# Nanobody variants against the ribosome hibernation promoting factor

Our target was the bacterial ribosome hibernation promoting factor: MNLNISGHHVEVTLPLREYVLAKLKRVERHFDHLISAEVILSVDKLQQKAEATVHASGANLHAEAINGDMYAAIDLLMDKLDQQTRKHKEKLRNHHHKDAIKRMSLQ

Our starting nanobody, numbered sequentially like the target, was: QVQLVESGGGLVQPGGSLRLSCAASGFDPIDLLGATLGWFRQAPGQGLEAVAAIRVPNGRTYYADSVKGRFTISRDNSKNTLYLQMNSLRAEDTAVYYCAAGWGAGPLSSDYYEYWGQGTLVTVSS

Folding the sequences together gives this model.
């Protein structure tokens, strides 16, 4: 996957870049093929914004999230992307075995 | 294989203290850079309740209102160990305590946690 991270009025530090990469790696586990992702991190007054455009096989996804904490904004962004991937996958398969798998993983 | 193993549970009197430990192993190092680690509990006949959580990369902590000021979550990076220091314990703190790891946006929501330990029993009784 090709990843491009940019900042508007915020420094994209190495820890922050690594956090985005780690979170996208988790989202990628629910896609067959992520081709590329562009992530924009920005600050407007006291609000932190995380925004992503993701190109995958058979889908183009876009989401954004705002929080007072950039790490939390990234978490919310990734949850939204993950929800979109699950919705797309459910339409293709018309199946819901995730509750059973989740309960098995608790053991 | 990812494993979470709790320890440190036991019987303690009201007003007492106890420290729980959770040994984490088998995680891909890059996965830990995005992880939140948490403590949850389940009292007899009750649902699962969030206790505390810590975001690994920045150390930010979250606490349930019922434990604020009494419990402290912490992490030792060098040992991959999560701790819960429980002070001023009360009878209502009696529960099985679980360590958990997740990557979602809800640090105090069990739905966002993927890996769980076996649990350790804490009993607060005089």
């Amino acid at each position: 996957m090709n990843l491009n991270i940019s900042g508007h009025h915020v420094e994209v530090t190495l820890p922050l870049r690594e956090y985005v990469l780690a979170k996208l790696k988790r989202v990628e586990r629910h896609f067959d093929h992520l081709i590329s992702a562009e992530v924009i991190l920005s600050v407007d007054k006291l609000q932190q914004k995380a925004e992503a455009t993701v190109h995958a096989s058979g889908a183009n996804l876009h989401a954004e999230a705002i929080n007072g904490d950039m790490y939390a904004a990234i978490d919310l962004l990734m949850d939204k992307l993950d929800q979109q991937t699950r919705k797309h996958k459910e339409k293709l398969r018309n199946h819901h075995h995730k509750d059973a798998i989740k309960r098995m993983s608790l053991q | 294989q990812v494993q979470l193993v709790e320890s440190g549970g036991g019987l303690v009197q009201p007003g007492g203290s106890l420290r729980l430990s959770c040994a984490a192993s088998g995680f891909d190092p890059i996965d830990l850079l995005g992880a939140t680690l948490g403590w949850f509990r389940q009292a007899p006949g009750q649902g699962l309740e969030a206790v505390a959580a810590i975001r690994v990369p920045n150390g930010r902590t979250y606490y349930a209102d019922s434990v604020k000021g009494r419990f402290t979550i912490s992490r030792d990076n060098s040992k991959n160990t999560l701790y819960l220091q429980m002070n001023s314990l009360r009878a209502e703190d009696t529960a099985v305590y679980y360590c958990a790891a997740g990557w979602g946006a809800g640090p105090l929501s069990s739905d966002y946690y993927e890996y769980w330990g076996q649990g350790t029993l804490v009993t607060v009784s005089s």

Every structure here was computed, and the effect of each substitution was inferred from those predictions rather than measured.

## 1. G34Q/A105V

In the prediction, G34Q/A105V rendered the binder far less sticky toward the target. In the starting design, our first parent, G34 in the binder's CDR1 loop made a backbone hydrogen bond to target K23, while A105 in CDR3 nestled against target D75, L76 and D79. The variant could not be placed reliably. Larger side chains may have crowded these spots, though we could not tell which mattered.

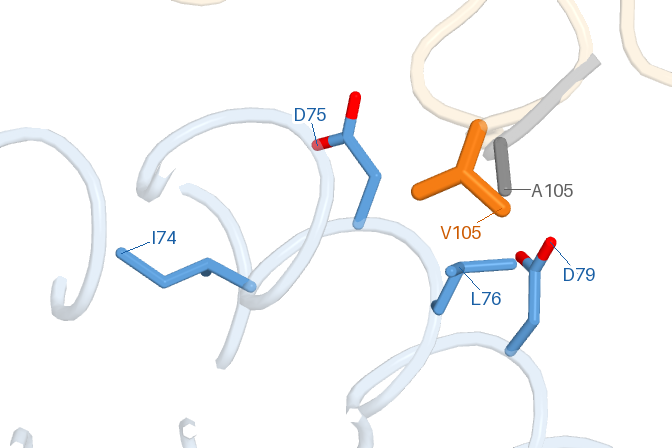
A105V laid onto the parent's pose, with the old side chain gray, the new one orange, and target I74, D75, L76 and D79 blue. Throughout, dashed lines are the polar contacts of just the one model drawn; the text follows the consensus of the predictions, so the two can differ.

## 2. D31W

The change was D31W, and the predicted effect was a much looser hold on the target. In the parent, D31 of CDR1 formed salt bridges with target R26 and R29, about a helical turn apart. Tryptophan gave no dependable complex, plausibly because a bulky, neutral ring could not replace a negative charge between arginines.

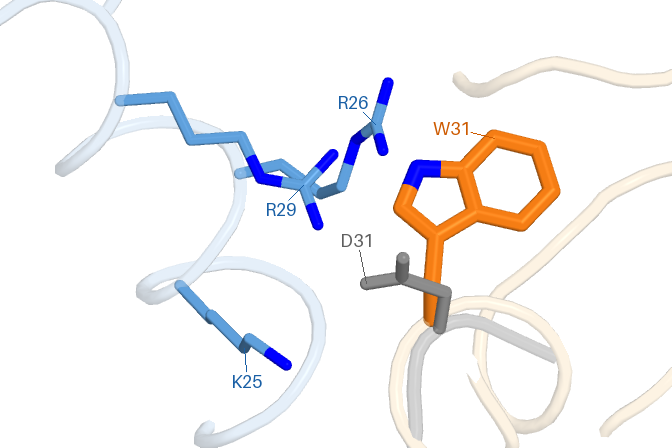
D31W laid onto the parent's pose, beside target K25, R26 and R29.

## 3. N58L/W103Y

N58L/W103Y was expected to leave the nanobody binding far less tightly. N58 in the binder's CDR2 had rested against target Y71, and W103 in CDR3 had leaned on target R26 while its backbone hydrogen-bonded to K23. With two loops altered and no trustworthy pose to inspect, this variant alone could not assign the blame.

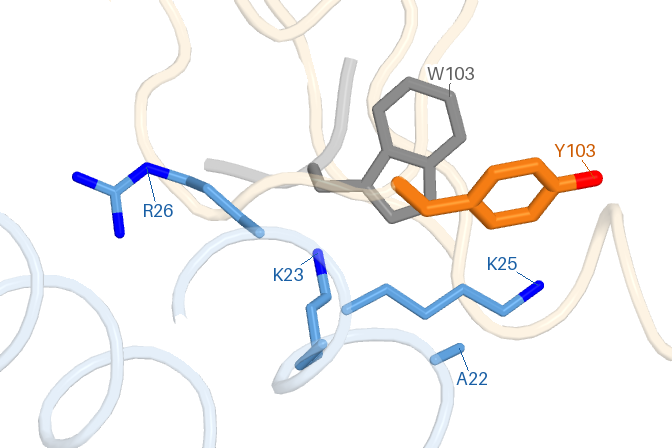
W103Y with target A22, K23, K25 and R26.

## 4. W103E/G104K

The W103E/G104K variant was one to drop: it was predicted to bind worse. It removed the binder's aromatic ring from target R26 and put a lysine where G104 had only grazed target K23, D75 and D79. Opposite charges were available nearby for both new residues, yet no convincing arrangement emerged. Lost packing or a crowded CDR3 could have been responsible.

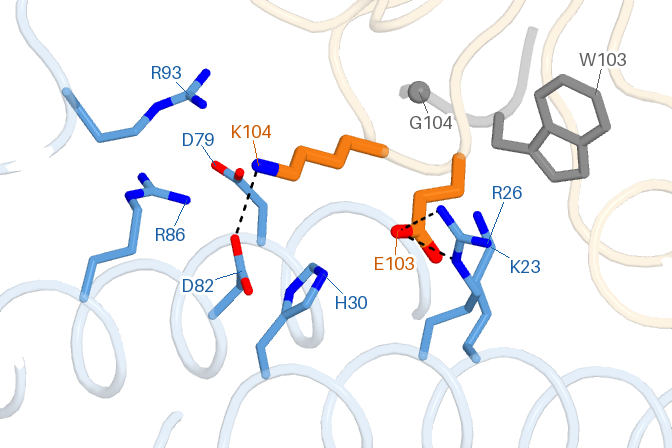
W103E/G104K with target residues including K23, R26, D79 and D82.

## 5. G34D

As modelled, G34D made the binder far less sticky. Here the glycine whose backbone bonded to target K23 was changed alone. You might have expected an aspartate to welcome a nearby lysine, but the binder's position became uncertain. Perhaps a charged group could not fit so close to the helix without giving up its surrounding water.

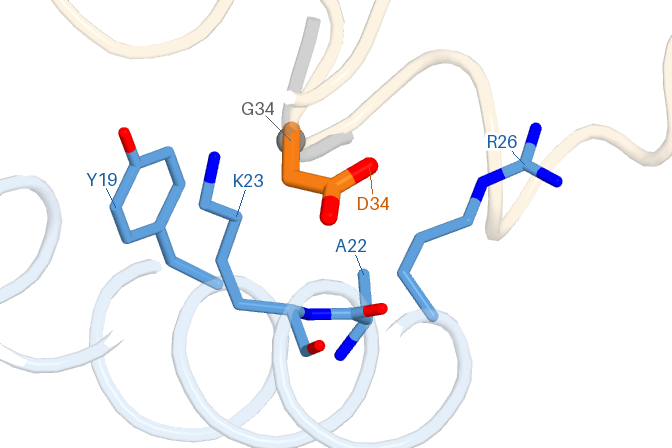
G34D with target Y19, A22, K23 and R26.

## 6. R55M/N58L

Next came R55M/N58L, and the computed hold was much looser. Binder R55 had formed salt bridges with target D69 and D75, hydrogen-bonded to Y19, and lain against Y19 and Y71; binder N58 also touched Y71. The variant had no reliable pose. Hydrophobic replacements could not supply the arginine's polar interactions, a likely cost, although N58L may have contributed too.

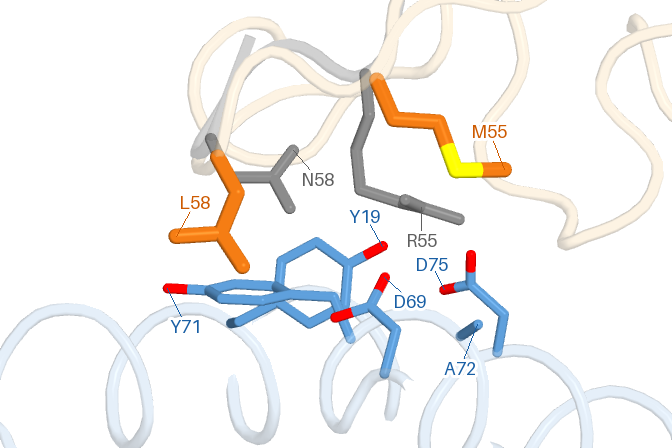
R55M/N58L laid onto the parent's pose, with target Y19, D69, Y71, A72 and D75.

## 7. D31E/L33I

D31E/L33I, by prediction, left the nanobody binding more tightly. In a shifted pose, binder E31 kept the salt bridges to target R26 and R29. Binder L33 had packed only against target E18, whereas I33 also reached Y19 and A22. Isoleucine, branching closer to the backbone, may have fitted this helix better, but neither substitution was tested alone. Both were carried forward in the new parent.

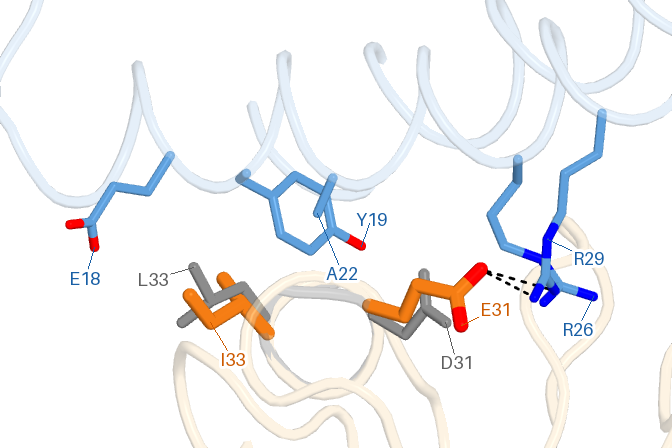
D31E/L33I, with the old binder laid onto the new pose, beside target E18, Y19, A22, R26 and R29.

## 8. A105G

The A105G variant was discarded, with worse predicted binding. The binder's alanine had sat against target D75, L76 and D79, and without its methyl group no clear pose was found. Glycine probably left a small gap and made CDR3 more flexible, so that the loop was costlier to hold in place.

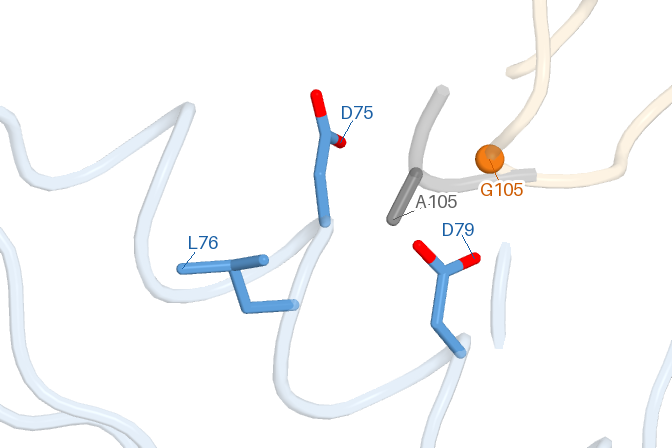
A105G with target D75, L76 and D79.

## 9. E31W

In the calculation, E31W rendered the binder far less sticky. The glutamate had paired with target R26 and R29, and tryptophan again left the complex unresolved. Seeing this in two different parents strengthened the inference that those arginines preferred an acid to a large ring.

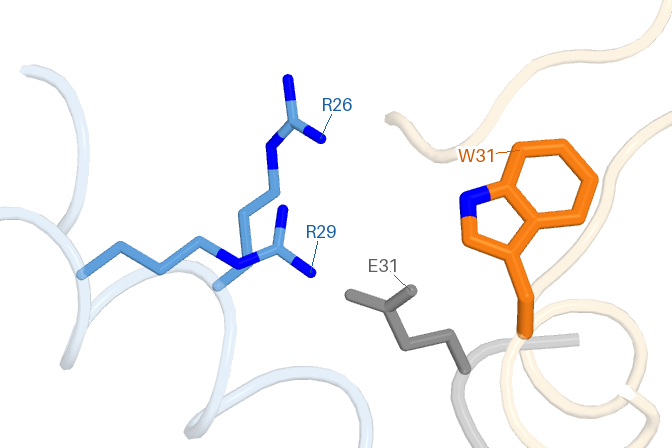
E31W with target R26 and R29.

## 10. D111S

With D111S, the predicted hold was neither tighter nor looser. Neither residue at this CDR3 position made a lasting contact with the target. The pose did move: binder I30 gained packing against target K25, and binder R55 gained it against target Y19 as binder I33 lost it. Those exchanges apparently balanced, and the parent kept D111.

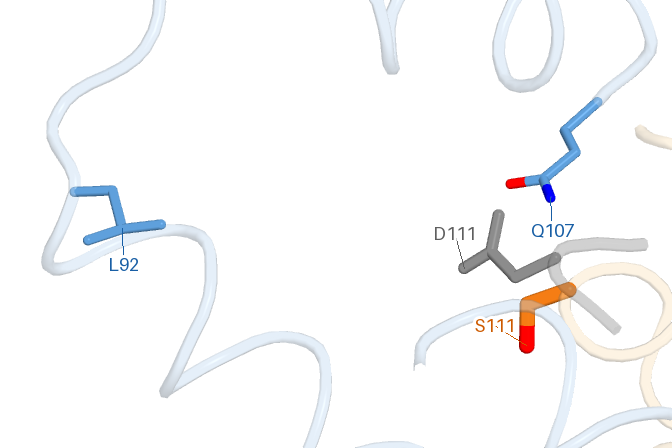
D111S with target L92 and Q107.

## 11. P107Y

P107Y was predicted to leave the nanobody binding far more tightly. The CDR3 proline had made no consistent contact, but tyrosine lay against target D75 and hydrogen-bonded to it. As the pose shifted, binder A105 traded packing on target D79 for a backbone hydrogen bond, and binder R55 replaced I33 against target Y19.

A ring carrying a hydrogen-bond donor plausibly suited this acidic helix, and removing proline may also have let the loop settle differently. This variant became the parent.

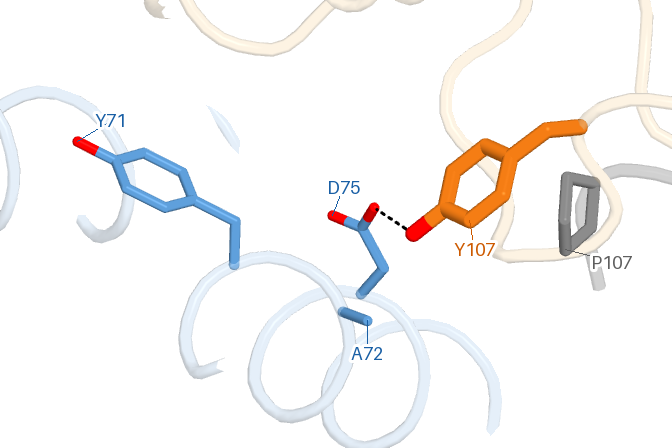
P107Y with target Y71, A72 and D75.

## 12. G104T

The G104T variant was one to drop, with far worse computed binding. Binder G104 had merely brushed target D75 and D79; threonine packed against D79, and binder I33 regained target Y19. The added contacts did not explain the loss. Possibly CDR3 needed a backbone shape that glycine adopted more easily.

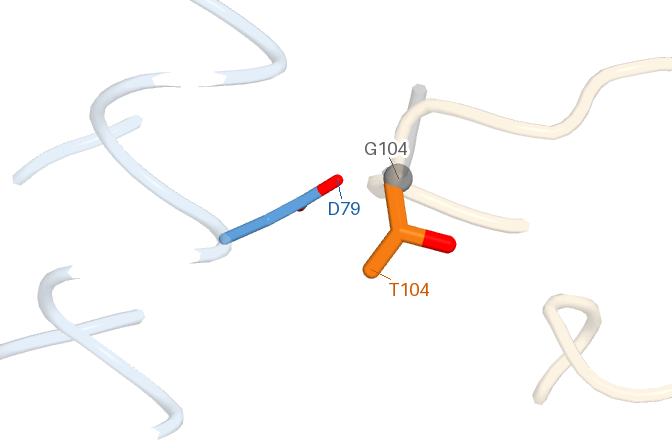
G104T with target D79.

## 13. R60F/Y107F

In the prediction, R60F/Y107F made the binder much less sticky. In CDR2, R60 had formed a salt bridge with target D69, while F60 found no stable partner. Binder F107, lacking the hydroxyl, lost the hydrogen bond to target D75 and hardly reached it.

Elsewhere, binder D28 lost its salt bridge to target K25, binder R55 left target Y19, and binder A105 went back from hydrogen bonding to packing at target D79. Removing polar partners from the acidic patch probably hurt, though the substitutions' shares were unknown.

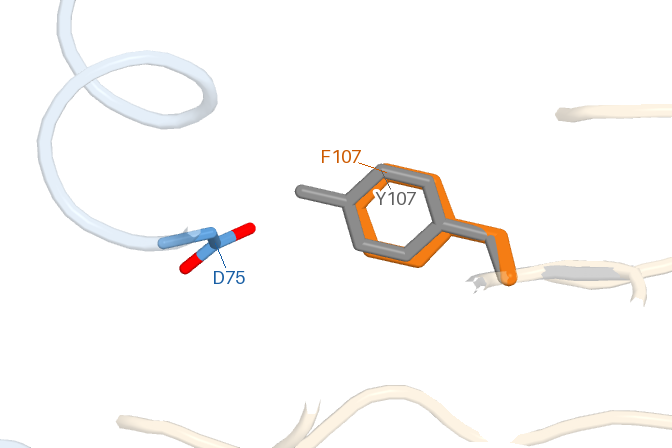
Y107F, with the old binder laid onto the new pose, beside target D75.

## 14. D28S/R55Y

The change was D28S/R55Y; the modelled hold was far looser. In the parent, binder D28 paired with target K25, and binder R55 paired with target D69 while lying against Y19 and Y71. Both substitutions removed a charge, and no credible pose remained. Either lost salt bridge could have mattered, as could the fit of a rigid ring in place of a flexible arginine.

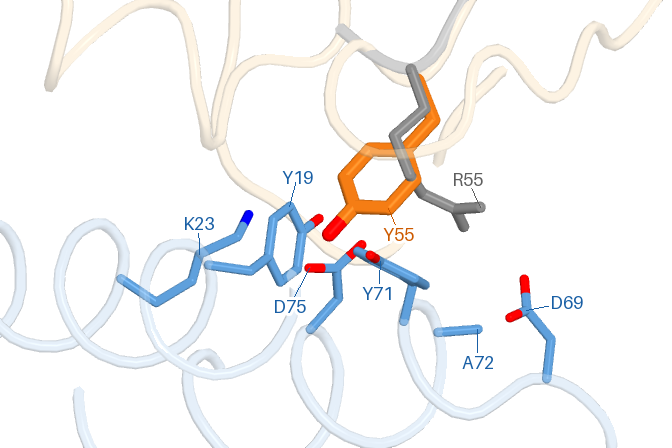
R55Y laid onto the parent's pose, with target residues including Y19, D69, Y71 and D75.

## 15. E31D/P57A

E31D/P57A was expected to leave the nanobody binding more tightly. Back as aspartate, binder residue 31 kept its salt bridges to target R26 and R29 but no longer packed against K25 and R26. In CDR2, A57 touched target Y19 and Y71 just as proline had. Binder I30 gained target A22 and K25, and binder I33 exchanged target E18 for Y19.

CDR1 may thus have seated better, though neither substitution could claim the credit alone. The pair went forward into the parent.

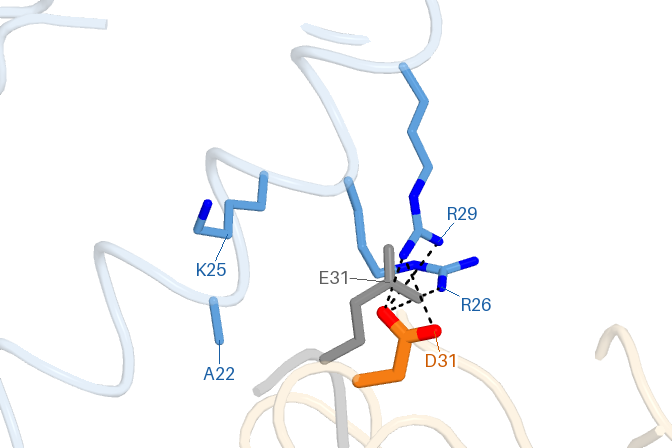
E31D with target A22, K25, R26 and R29.

## 16. I33V/Y107F

The I33V/Y107F variant was set aside, being predicted to bind worse. In a shifted pose, binder V33 retained target Y19 and A22 and added E18. Binder F107 still lay against target D75 but could not hydrogen-bond to it. The missing hydroxyl was a tempting explanation, consistent with variant 13, but once again Y107F had not come alone.

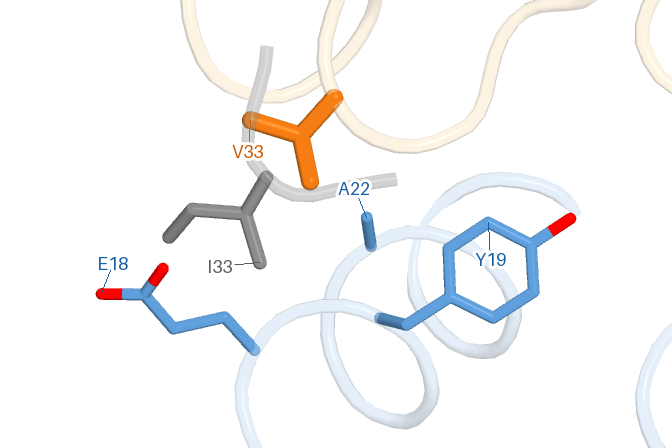
I33V with target E18, Y19 and A22.

## 17. G34S

As computed, G34S rendered the binder no more or less sticky. Serine preserved the backbone hydrogen bond to target K23 and added packing against Y19, A22 and K23. The pose shifted, with binder W116 meeting target L106 and binder I33 losing target Y19. A small, neutral side chain seemed tolerable where aspartate had not been, but the parent kept its glycine.

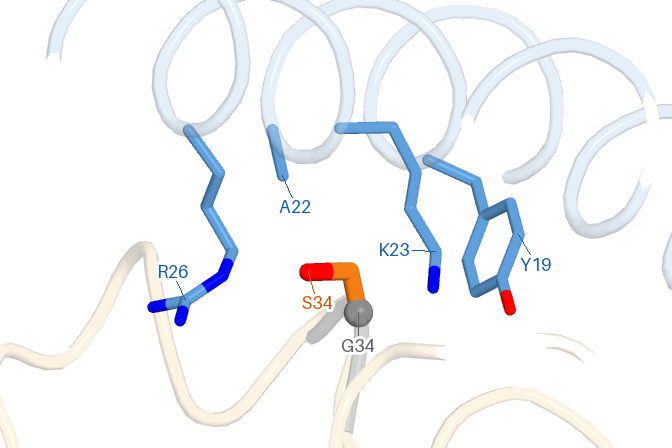
G34S, with the old binder laid onto the new pose, beside target Y19, A22, K23 and R26.

## 18. W103Y

With W103Y alone, the predicted hold was essentially unchanged. Like tryptophan, the binder's tyrosine rested on target R26 and bonded through its backbone to K23, so either ring apparently served against the arginine. That pointed to N58L as the likelier problem in variant 3, albeit in a different parent. W103 stayed.

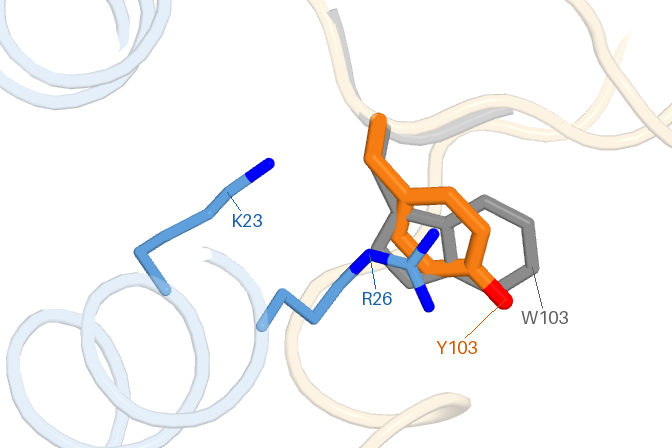
W103Y with target K23 and R26.

## 19. D31Q/R55E

D31Q/R55E, by prediction, left the nanobody binding far less tightly. Glutamine removed the binder's charge facing target R26 and R29. Glutamate reversed the charge of binder R55, which had bridged target D69 and D75 and rested on Y19 and Y71. The complex could not be modelled with confidence, plausibly through lost attraction at one site and repulsion at the other. The parent was retained.

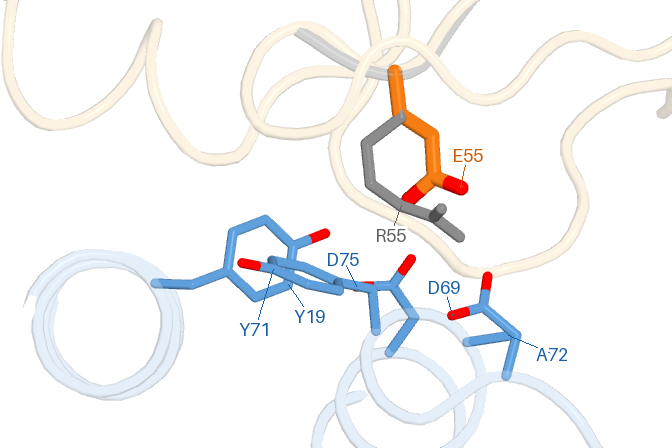
R55E laid onto the parent's pose, with target Y19, D69, Y71, A72 and D75.

## What the predictions favored

The best design overall was variant 15: QVQLVESGGGLVQPGGSLRLSCAASGFDPIDLIGATLGWFRQAPGQGLEAVAAIRVANGRTYYADSVKGRFTISRDNSKNTLYLQMNSLRAEDTAVYYCAAGWGAGYLSSDYYEYWGQGTLVTVSS

It differed from the start by L33I/P57A/P107Y, had a confidently modelled interface, and was predicted to bind far better.

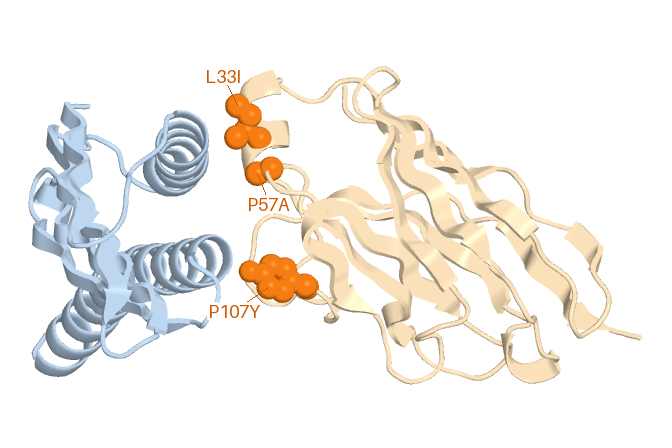
The whole final complex, with the target pale blue, the binder pale orange, and the side chains that differ from the start as orange spheres.

So what did this target want? Along its basic helix, the predictions favored an acid at binder position 31 facing target R26 and R29, with binder E114 also pairing with R26. An aromatic residue at binder 103, tryptophan or tyrosine, lay against that same arginine. Binder I30 and I33 supplied hydrophobic packing across target Y19, A22 and K25, and glycine or serine at binder 34 kept the backbone bond to target K23.

At the acidic patch, they favored binder R55 and R60 facing target D69, with R55 also reaching D75, although these arginines were only ever replaced alongside other residues. The clearest gain from a single substitution was tyrosine at binder 107, hydrogen-bonded to target D75. Binder R55, A57 and N58 together covered target Y19 and Y71, while the small G104 and A105 of CDR3 sat close to the target helix from D75 to D79.

The predictions argued against tryptophan at binder position 31, aspartate at 34, threonine at 104 and glycine at 105. Less directly, through paired substitutions, they also argued against leucine at 58, giving up either CDR2 arginine, and removing the hydroxyl from Y107.